The starting design was an antibody Fv modelled against the gammaproteobacterial protein TonB, lying across the target's strands and the loops beside them. Every structure and binding effect described here came from computation, and none was measured in a laboratory.

Target sequence: MTGLQVGKGQISTNVIPLVRIPPTYPMRAANRRIEGWVKVEFTITKEGRVKDAVVVASQPSSIFNRAALKAIKRWKFKPHIVAGEAVEQRAAQILKFDLKK

Starting design: VH: DVQLQESGPSLVKPSQTLSLTCSVTGDSITNDFWSWIRKFPGNRLEYMGFVGSFGGTYYNPSLKSRISITRDTSKNQYYLDLNSVTTEDTATYYCANLFLEYWGQGTLVTVSA VL: DIVLTQSPATLSVTPGNSVSLSCRASQSVRYALHWYQQKSHESPRLLIKYASERVSGIPSRFSGSGSGTDFTLSINSVETEDFGMYFCQQDKSSPFTFGGGTKLEIK

The predicted pose of the binder on its target:
């Protein structure tokens, strides 16, 4: 039962997306056959929605960032329940940009 | 379960190309990105680079003119080529997935005349 | 490149005692700091990801803490199987980098 405490300098990576919207692959990256990844941090609301999403790491350093943020904001997650109450949870996800379809 | 195994020569002469193979079992290499890491004598670890699901690459700038990482999806293998080696390239070489959760057993490569 | 400085270089401990290993980053890595164990003749084994999240199967005597630039791996009641090298690793910025390691050895 490894859950991160909300707001105490912990991030959960064990969160489960219930709705996962794939990012739009940037045309410049697709044309140059660039693959990579973006790490995003965000808050899962009591309702399972995403707020306060930021890019915290990426490779390459910028080309995928907007696409990752636009995608993660449309994701839905299973709400985090503590003692029978839904609570907000800070989380991280990695979005990989690969050209496999 | 995903397993990785490095293979290749244990001895390479200076100025030659060091070539290694990573064989992946338990999953298709098209389902992740794949990394090479090396550990020098004295326990210093260096991340070398990765190859993506379609073949896109990232190389550590310290190696970019000498390193090539490629793959063969039909064999479920990916490869390291390091050109123009010197004795400073003597190290244990590891393959791993992108974020270093699964590692091979490592293979020691000695560069010596 | 982000430099990770581990201290001490060597830590001698009697089994049953507790220890803390330090990792300092040259600039903030936020929570993107991970801890590995490497025993003699083995590959590295991921213990803790994202500063504090213990990987499934890792004993509860291992814990991690910290964020930003200062990180600690704690081992409560060291067991004989825990002796070996410990590395921190960051993946906030490319290239990924590792600390120089702390050797945990029997006192």

Binder residues carry H: (heavy) or L: (light) and are numbered sequentially along each chain. Unprefixed residues are the target's.

At the centre, H:F50, H:L98, H:F99 and L:F96 surrounded W37. Salt bridges joined H:D32 to K96, L:D91 to K39 and L:R30 to E41, while the CDR-H2 backbone hydrogen-bonded to E35. Each mutant was compared with the parent, meaning the best design up to that point.

## H:G52A

H:G52, in CDR-H2, only grazed E35. With alanine there, the mutant ranked far lower than the parent. It could not be placed reliably on the target. The loop, as it then stood, may have accommodated an extra methyl group poorly.

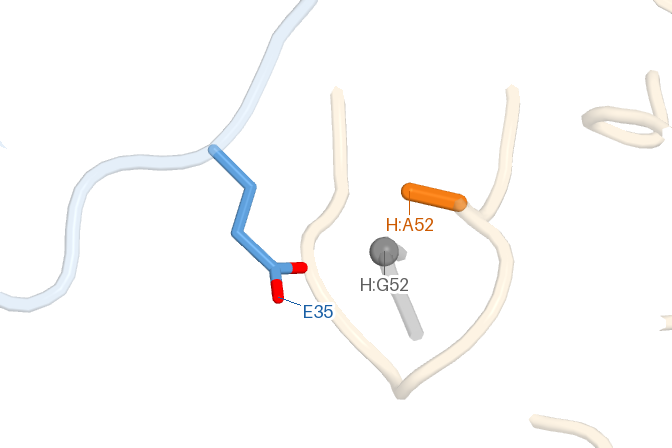
H:G52A beside E35, with the old side chain gray, the new one orange and target residues blue. These views use one predicted model apiece and draw its polar contacts as dashes; the text follows the consensus of the predictions, so the two can differ.

## H:F50L + H:G52S

H:F50 lay against W37 and Q59, and H:G52 sat at the edge of E35. The pair was predicted to diminish binding greatly. No dependable pose emerged. Either losing an aromatic partner for W37 or giving H:52 a side chain could have been responsible.

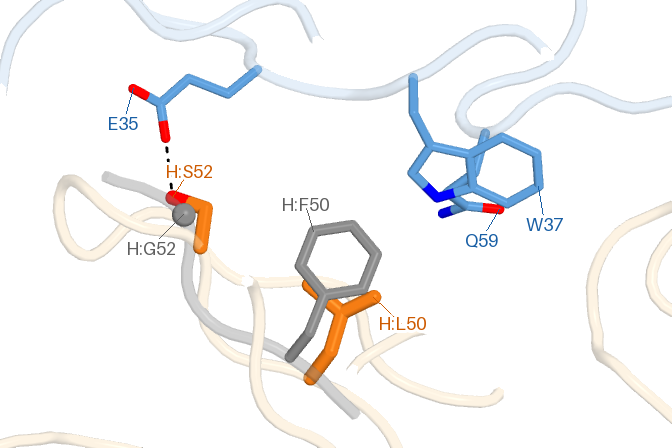
H:F50L + H:G52S with E35, W37 and Q59.

## H:Y58L + L:S52N

The ring of H:Y58 in CDR-H2 rested on Q59, whereas L:S52 in CDR-L2 scarcely reached Q10. This mutant was far inferior by the score, and its placement was uncertain. The tyrosine had more contact to lose, but neither edit was tested alone.

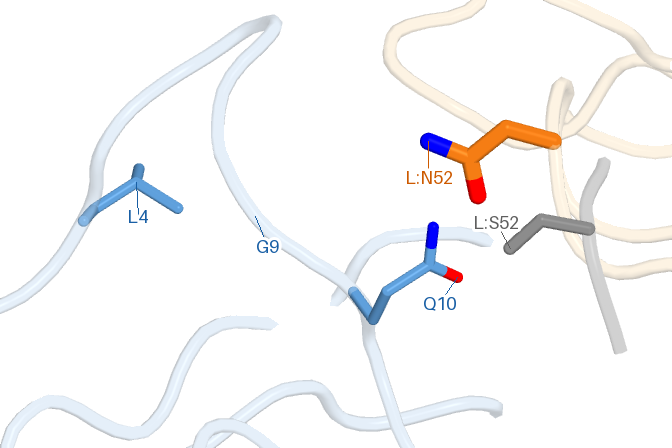
L:S52N with the target's L4, G9 and Q10.

## H:T30D

H:T30, in CDR-H1, just brushed K100. Aspartate ranked about level with the parent and was not kept. Its backbone hydrogen-bonded to K101, but the carboxylate formed no salt bridge, which may be why the charge added little.

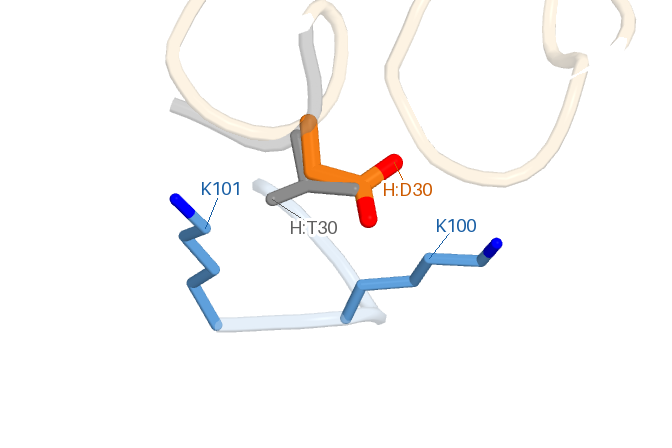
H:T30D near K100 and K101.

## H:F50L + L:R30K

H:F50 contacted W37 and Q59. In CDR-L1, L:R30 paired with E41 and leaned on V56, close to the like charge of R90. The mutant was expected to be a much weaker binder and had no trustworthy pose. Leucine lacks a flat ring, and lysine lacks arginine's broad hydrogen-bonding head, so either loss might have mattered.

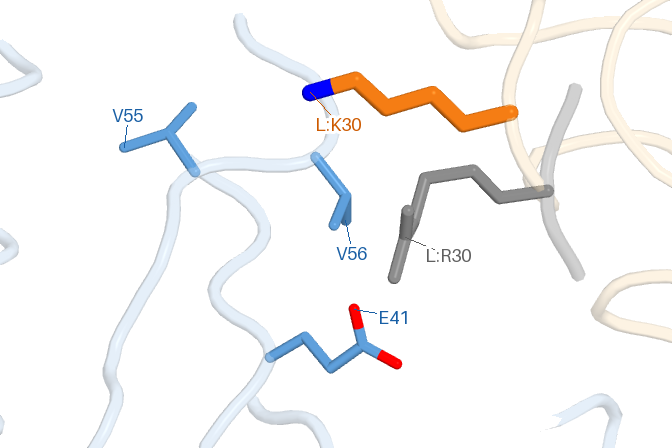
L:R30K with E41, V55 and V56.

## H:S53D

H:S53, in CDR-H2, sat against D98 and hydrogen-bonded to it. Aspartate underperformed badly in silico, leaving the binding mode unresolved. A carboxylate facing D98 probably replaced that bond with repulsion.

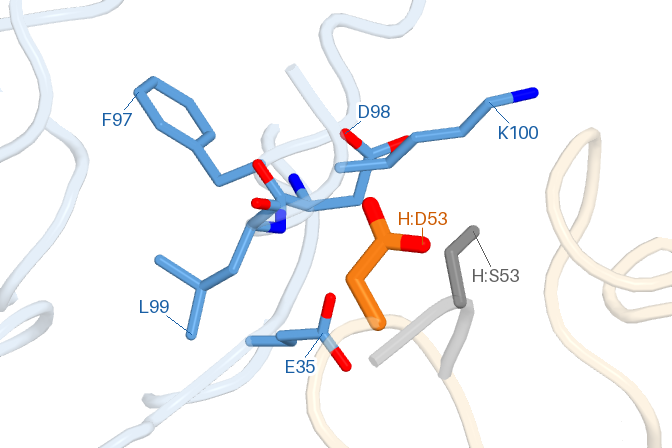
H:S53D laid onto the parent's pose, with E35 and F97 through K100.

## L:R30I + L:Y50L

L:R30 engaged E41 and V56, while L:Y50 in CDR-L2 touched T13 and K39, hydrogen-bonding to the latter. Together the edits ranked far lower, with no credible placement. Aliphatic side chains can make neither the salt bridge nor the hydrogen bond, a plausible cause, though each edit's share was unknown.

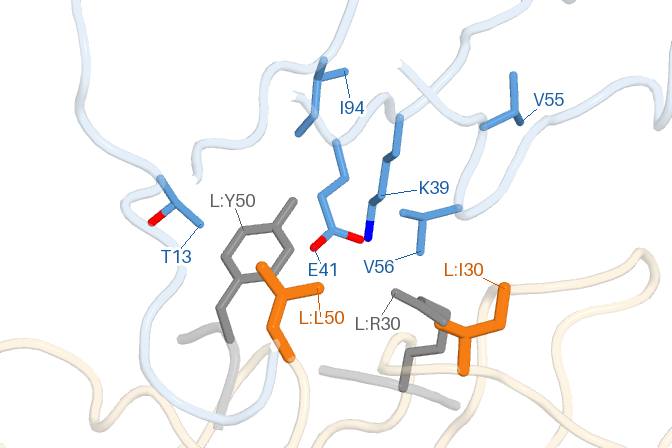
L:R30I + L:Y50L with T13, K39, E41, V56 and I94.

## H:T30D + H:G52A

H:T30 and H:G52 made only glancing contact with K100 and E35, respectively. By the score, the combination was greatly inferior. Its pose was unreliable. Since H:T30D alone had been neutral and H:G52A alone damaging, the alanine was the likely cause in this parent.

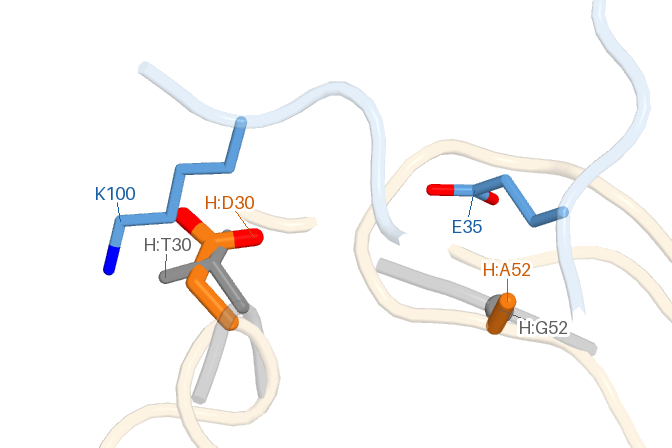
H:T30D + H:G52A laid onto the parent's pose, with E35 and K100.

## H:D32N

H:D32, in CDR-H1, formed the salt bridge to K96. Asparagine was predicted to diminish binding sharply, and no convincing complex was found. The edit removed the charge while nearly preserving the shape, suggesting that the ion pair itself mattered.

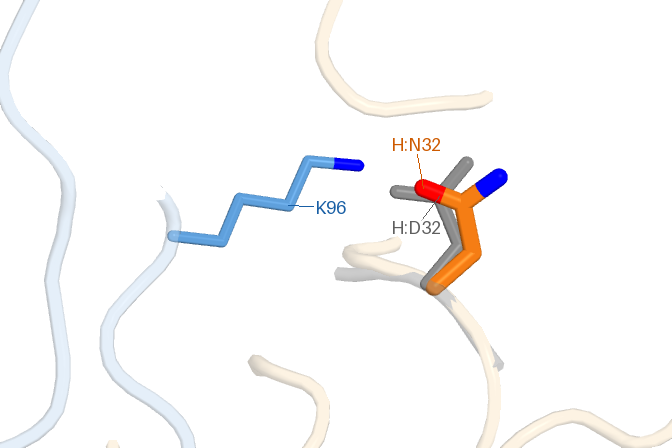
H:D32N laid onto the parent's pose, beside K96.

## H:T30D + H:F54R

H:T30 skirted K100. In CDR-H2, H:F54 lay against R33, E35 and L99, its backbone bonded to E35. The mutant outperformed the starting design in silico and became the parent.

H:R54 kept the backbone bond to E35, hydrogen-bonded to the L99 backbone and ran along L99 and K100. The H:D30 backbone bonded to K100, while H:G55 lost its bond to E35. Because H:T30D alone had changed little, arginine probably supplied the gain, its long side chain offering both packing and hydrogen-bond donors.

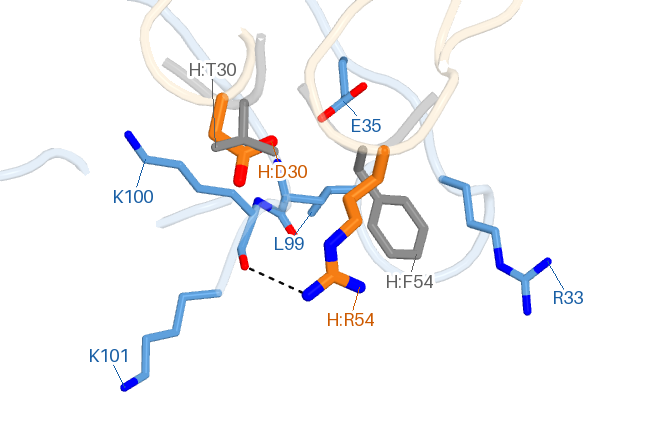
H:T30D + H:F54R with R33, E35, L99, K100 and K101.

## L:A32L

L:A32, in CDR-L1, had no consistent contact with the target. The leucine mutant was expected to be a much stronger binder and was carried forward.

L:L32 reached V56, probably filling a hydrophobic gap that alanine was too short to close. L:Y31 gained a hydrogen bond to E41, and H:G55 regained its bond to E35. In exchange, L:Y50 left I11, and L:E53 and L:K92 lost their bonds to the backbones of T13 and V56, respectively.

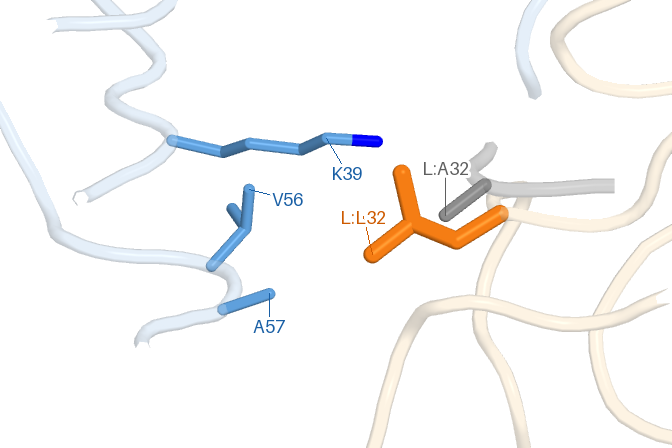
L:A32L with K39, V56 and A57.

## H:G55E + L:Y50E

The H:G55 backbone bonded to E35, while L:Y50 rested on K8 and T13 and hydrogen-bonded to K39. The double glutamate ranked far lower. The Fv adopted a different pose, with L:E50 against R28 and H:E55 making no lasting contact. Repulsion from E35, loss of the tyrosine ring, or both may have disfavoured the earlier arrangement.

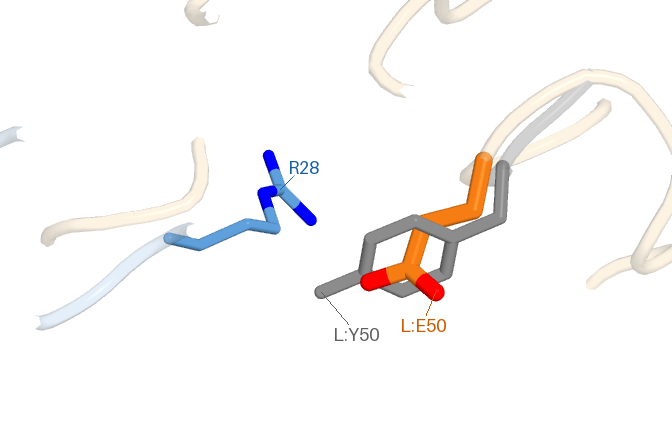
L:Y50E beside R28, with the parent laid onto the new pose.

## H:F33T

H:F33, in CDR-H1, covered E35, G36 and D98. Threonine underperformed severely in silico and gave no reliable pose. A short, branched side chain probably could not span the surface that the ring had covered.

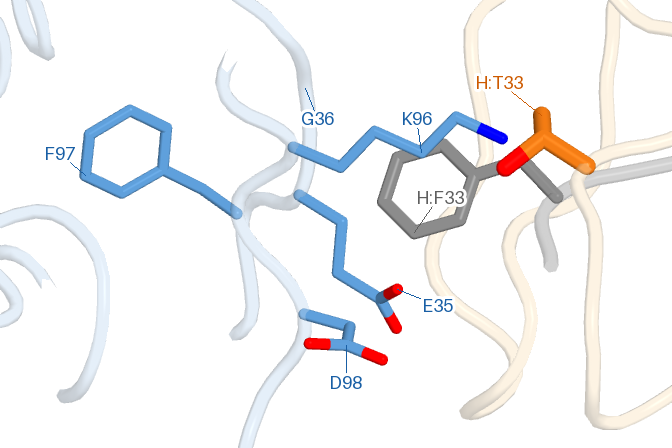
H:F33T with E35, G36, K96, F97 and D98.

## H:G52A + H:G56S + L:Y31L

H:G52 grazed E35, and H:G56 bonded to it through the backbone. L:Y31 touched K8 and I11 and hydrogen-bonded to E41. The set was predicted to boost binding, and all three edits passed into the parent.

H:A52 now pressed on E35. H:S56 kept the backbone bond and added hydrogen bonds to the E35 side chain and the backbones of R33 and E35. L:L31 lay on G9 and I11, without the E41 bond. Elsewhere, H:N31 bonded to K100 and L:K49 to T13, H:F33 traded E35 for W37, and H:S53 lost a backbone bond to E35.

No single edit could be credited. H:G52A had been harmful earlier, so its effect apparently depended on context. H:S56 or the previously adopted H:R54 may have settled the loop in a shape that accepted the methyl group.

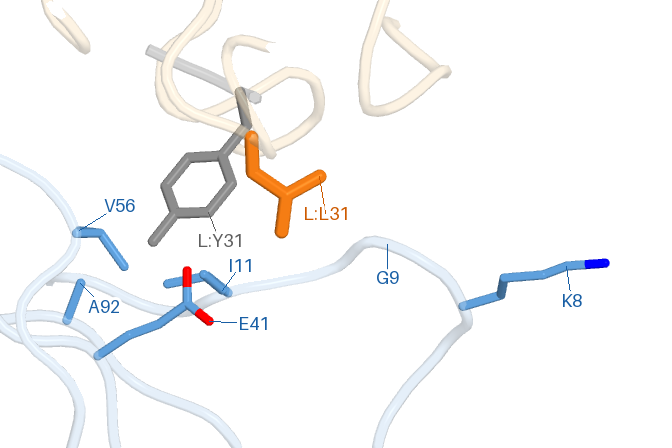
L:Y31L with K8, G9, I11, E41, V56 and A92.

## H:S53T

H:S53 still touched D98 and hydrogen-bonded to it. Threonine was comparable by the score, so serine stayed. H:T53 lost the hydrogen bond but lay against D98 and K100, and the added packing may have offset the loss.

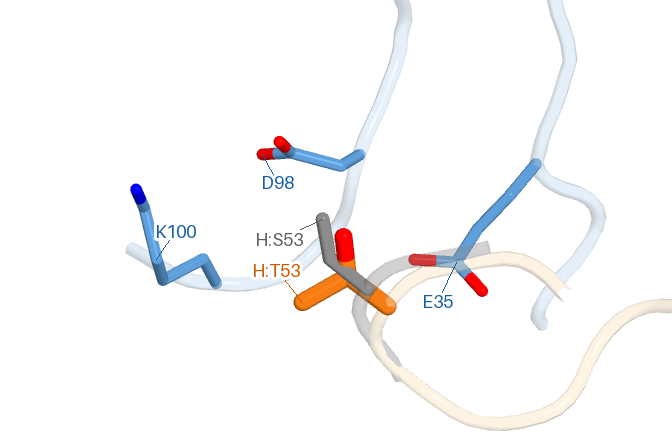
H:S53T with E35, D98 and K100.

## H:D30G

H:D30 held K100 through a backbone hydrogen bond. Glycine left predicted binding essentially unchanged, and the parent was retained. H:G30 made the same bond, suggesting that the side chain here contributed little.

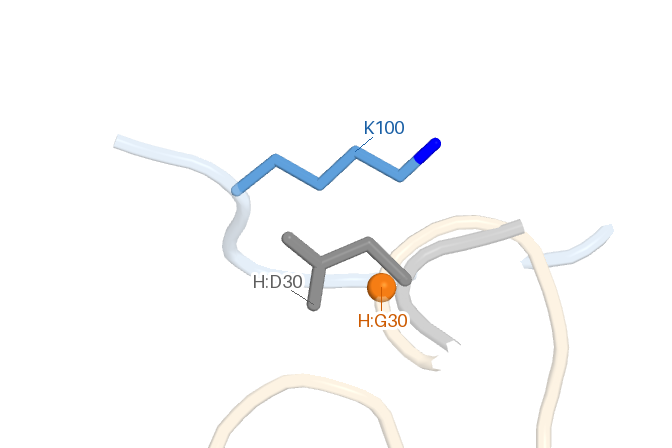
H:D30G beside K100.

## The best design and what the predictions favoured

The best design carried H:T30D + H:G52A + H:F54R + H:G56S + L:Y31L + L:A32L. It ranked far higher than the start, and its interface was predicted with confidence.

Final design: VH: DVQLQESGPSLVKPSQTLSLTCSVTGDSIDNDFWSWIRKFPGNRLEYMGFVASRGSTYYNPSLKSRISITRDTSKNQYYLDLNSVTTEDTATYYCANLFLEYWGQGTLVTVSA VL: DIVLTQSPATLSVTPGNSVSLSCRASQSVRLLLHWYQQKSHESPRLLIKYASERVSGIPSRFSGSGSGTDFTLSINSVETEDFGMYFCQQDKSSPFTFGGGTKLEIK

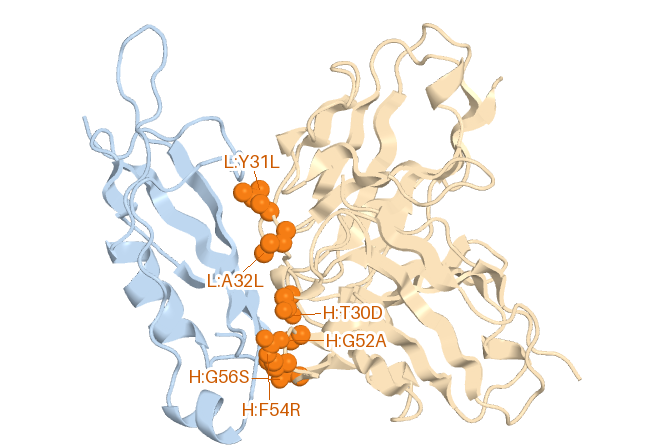
The final complex, with the target pale blue, the binder pale orange and side chains that differ from the start as orange spheres.

The predictions favoured an aromatic, hydrophobic centre around W37, flanked by matched charges. Single edits gave the clearest support to leucine at L:32 against V56, an acid at H:32 facing K96, and phenylalanine over threonine at H:33. In CDR-H2, the preference was for a small hydroxyl side chain at H:53 and arginine at H:54. Alanine at H:52, serine at H:56 and leucine at L:31 were supported only as a set, while H:30 was permissive.

The predictions argued against an acid facing D98, against neutralising H:D32, and against enlarging H:G52 in the original loop. Every mutant replacing H:F50, H:G55, H:Y58, L:R30 or L:Y50 also ranked far lower. Those edits always came in pairs, so keeping the three rings, the glycine and the arginine was the cautious choice, with their individual importance unresolved.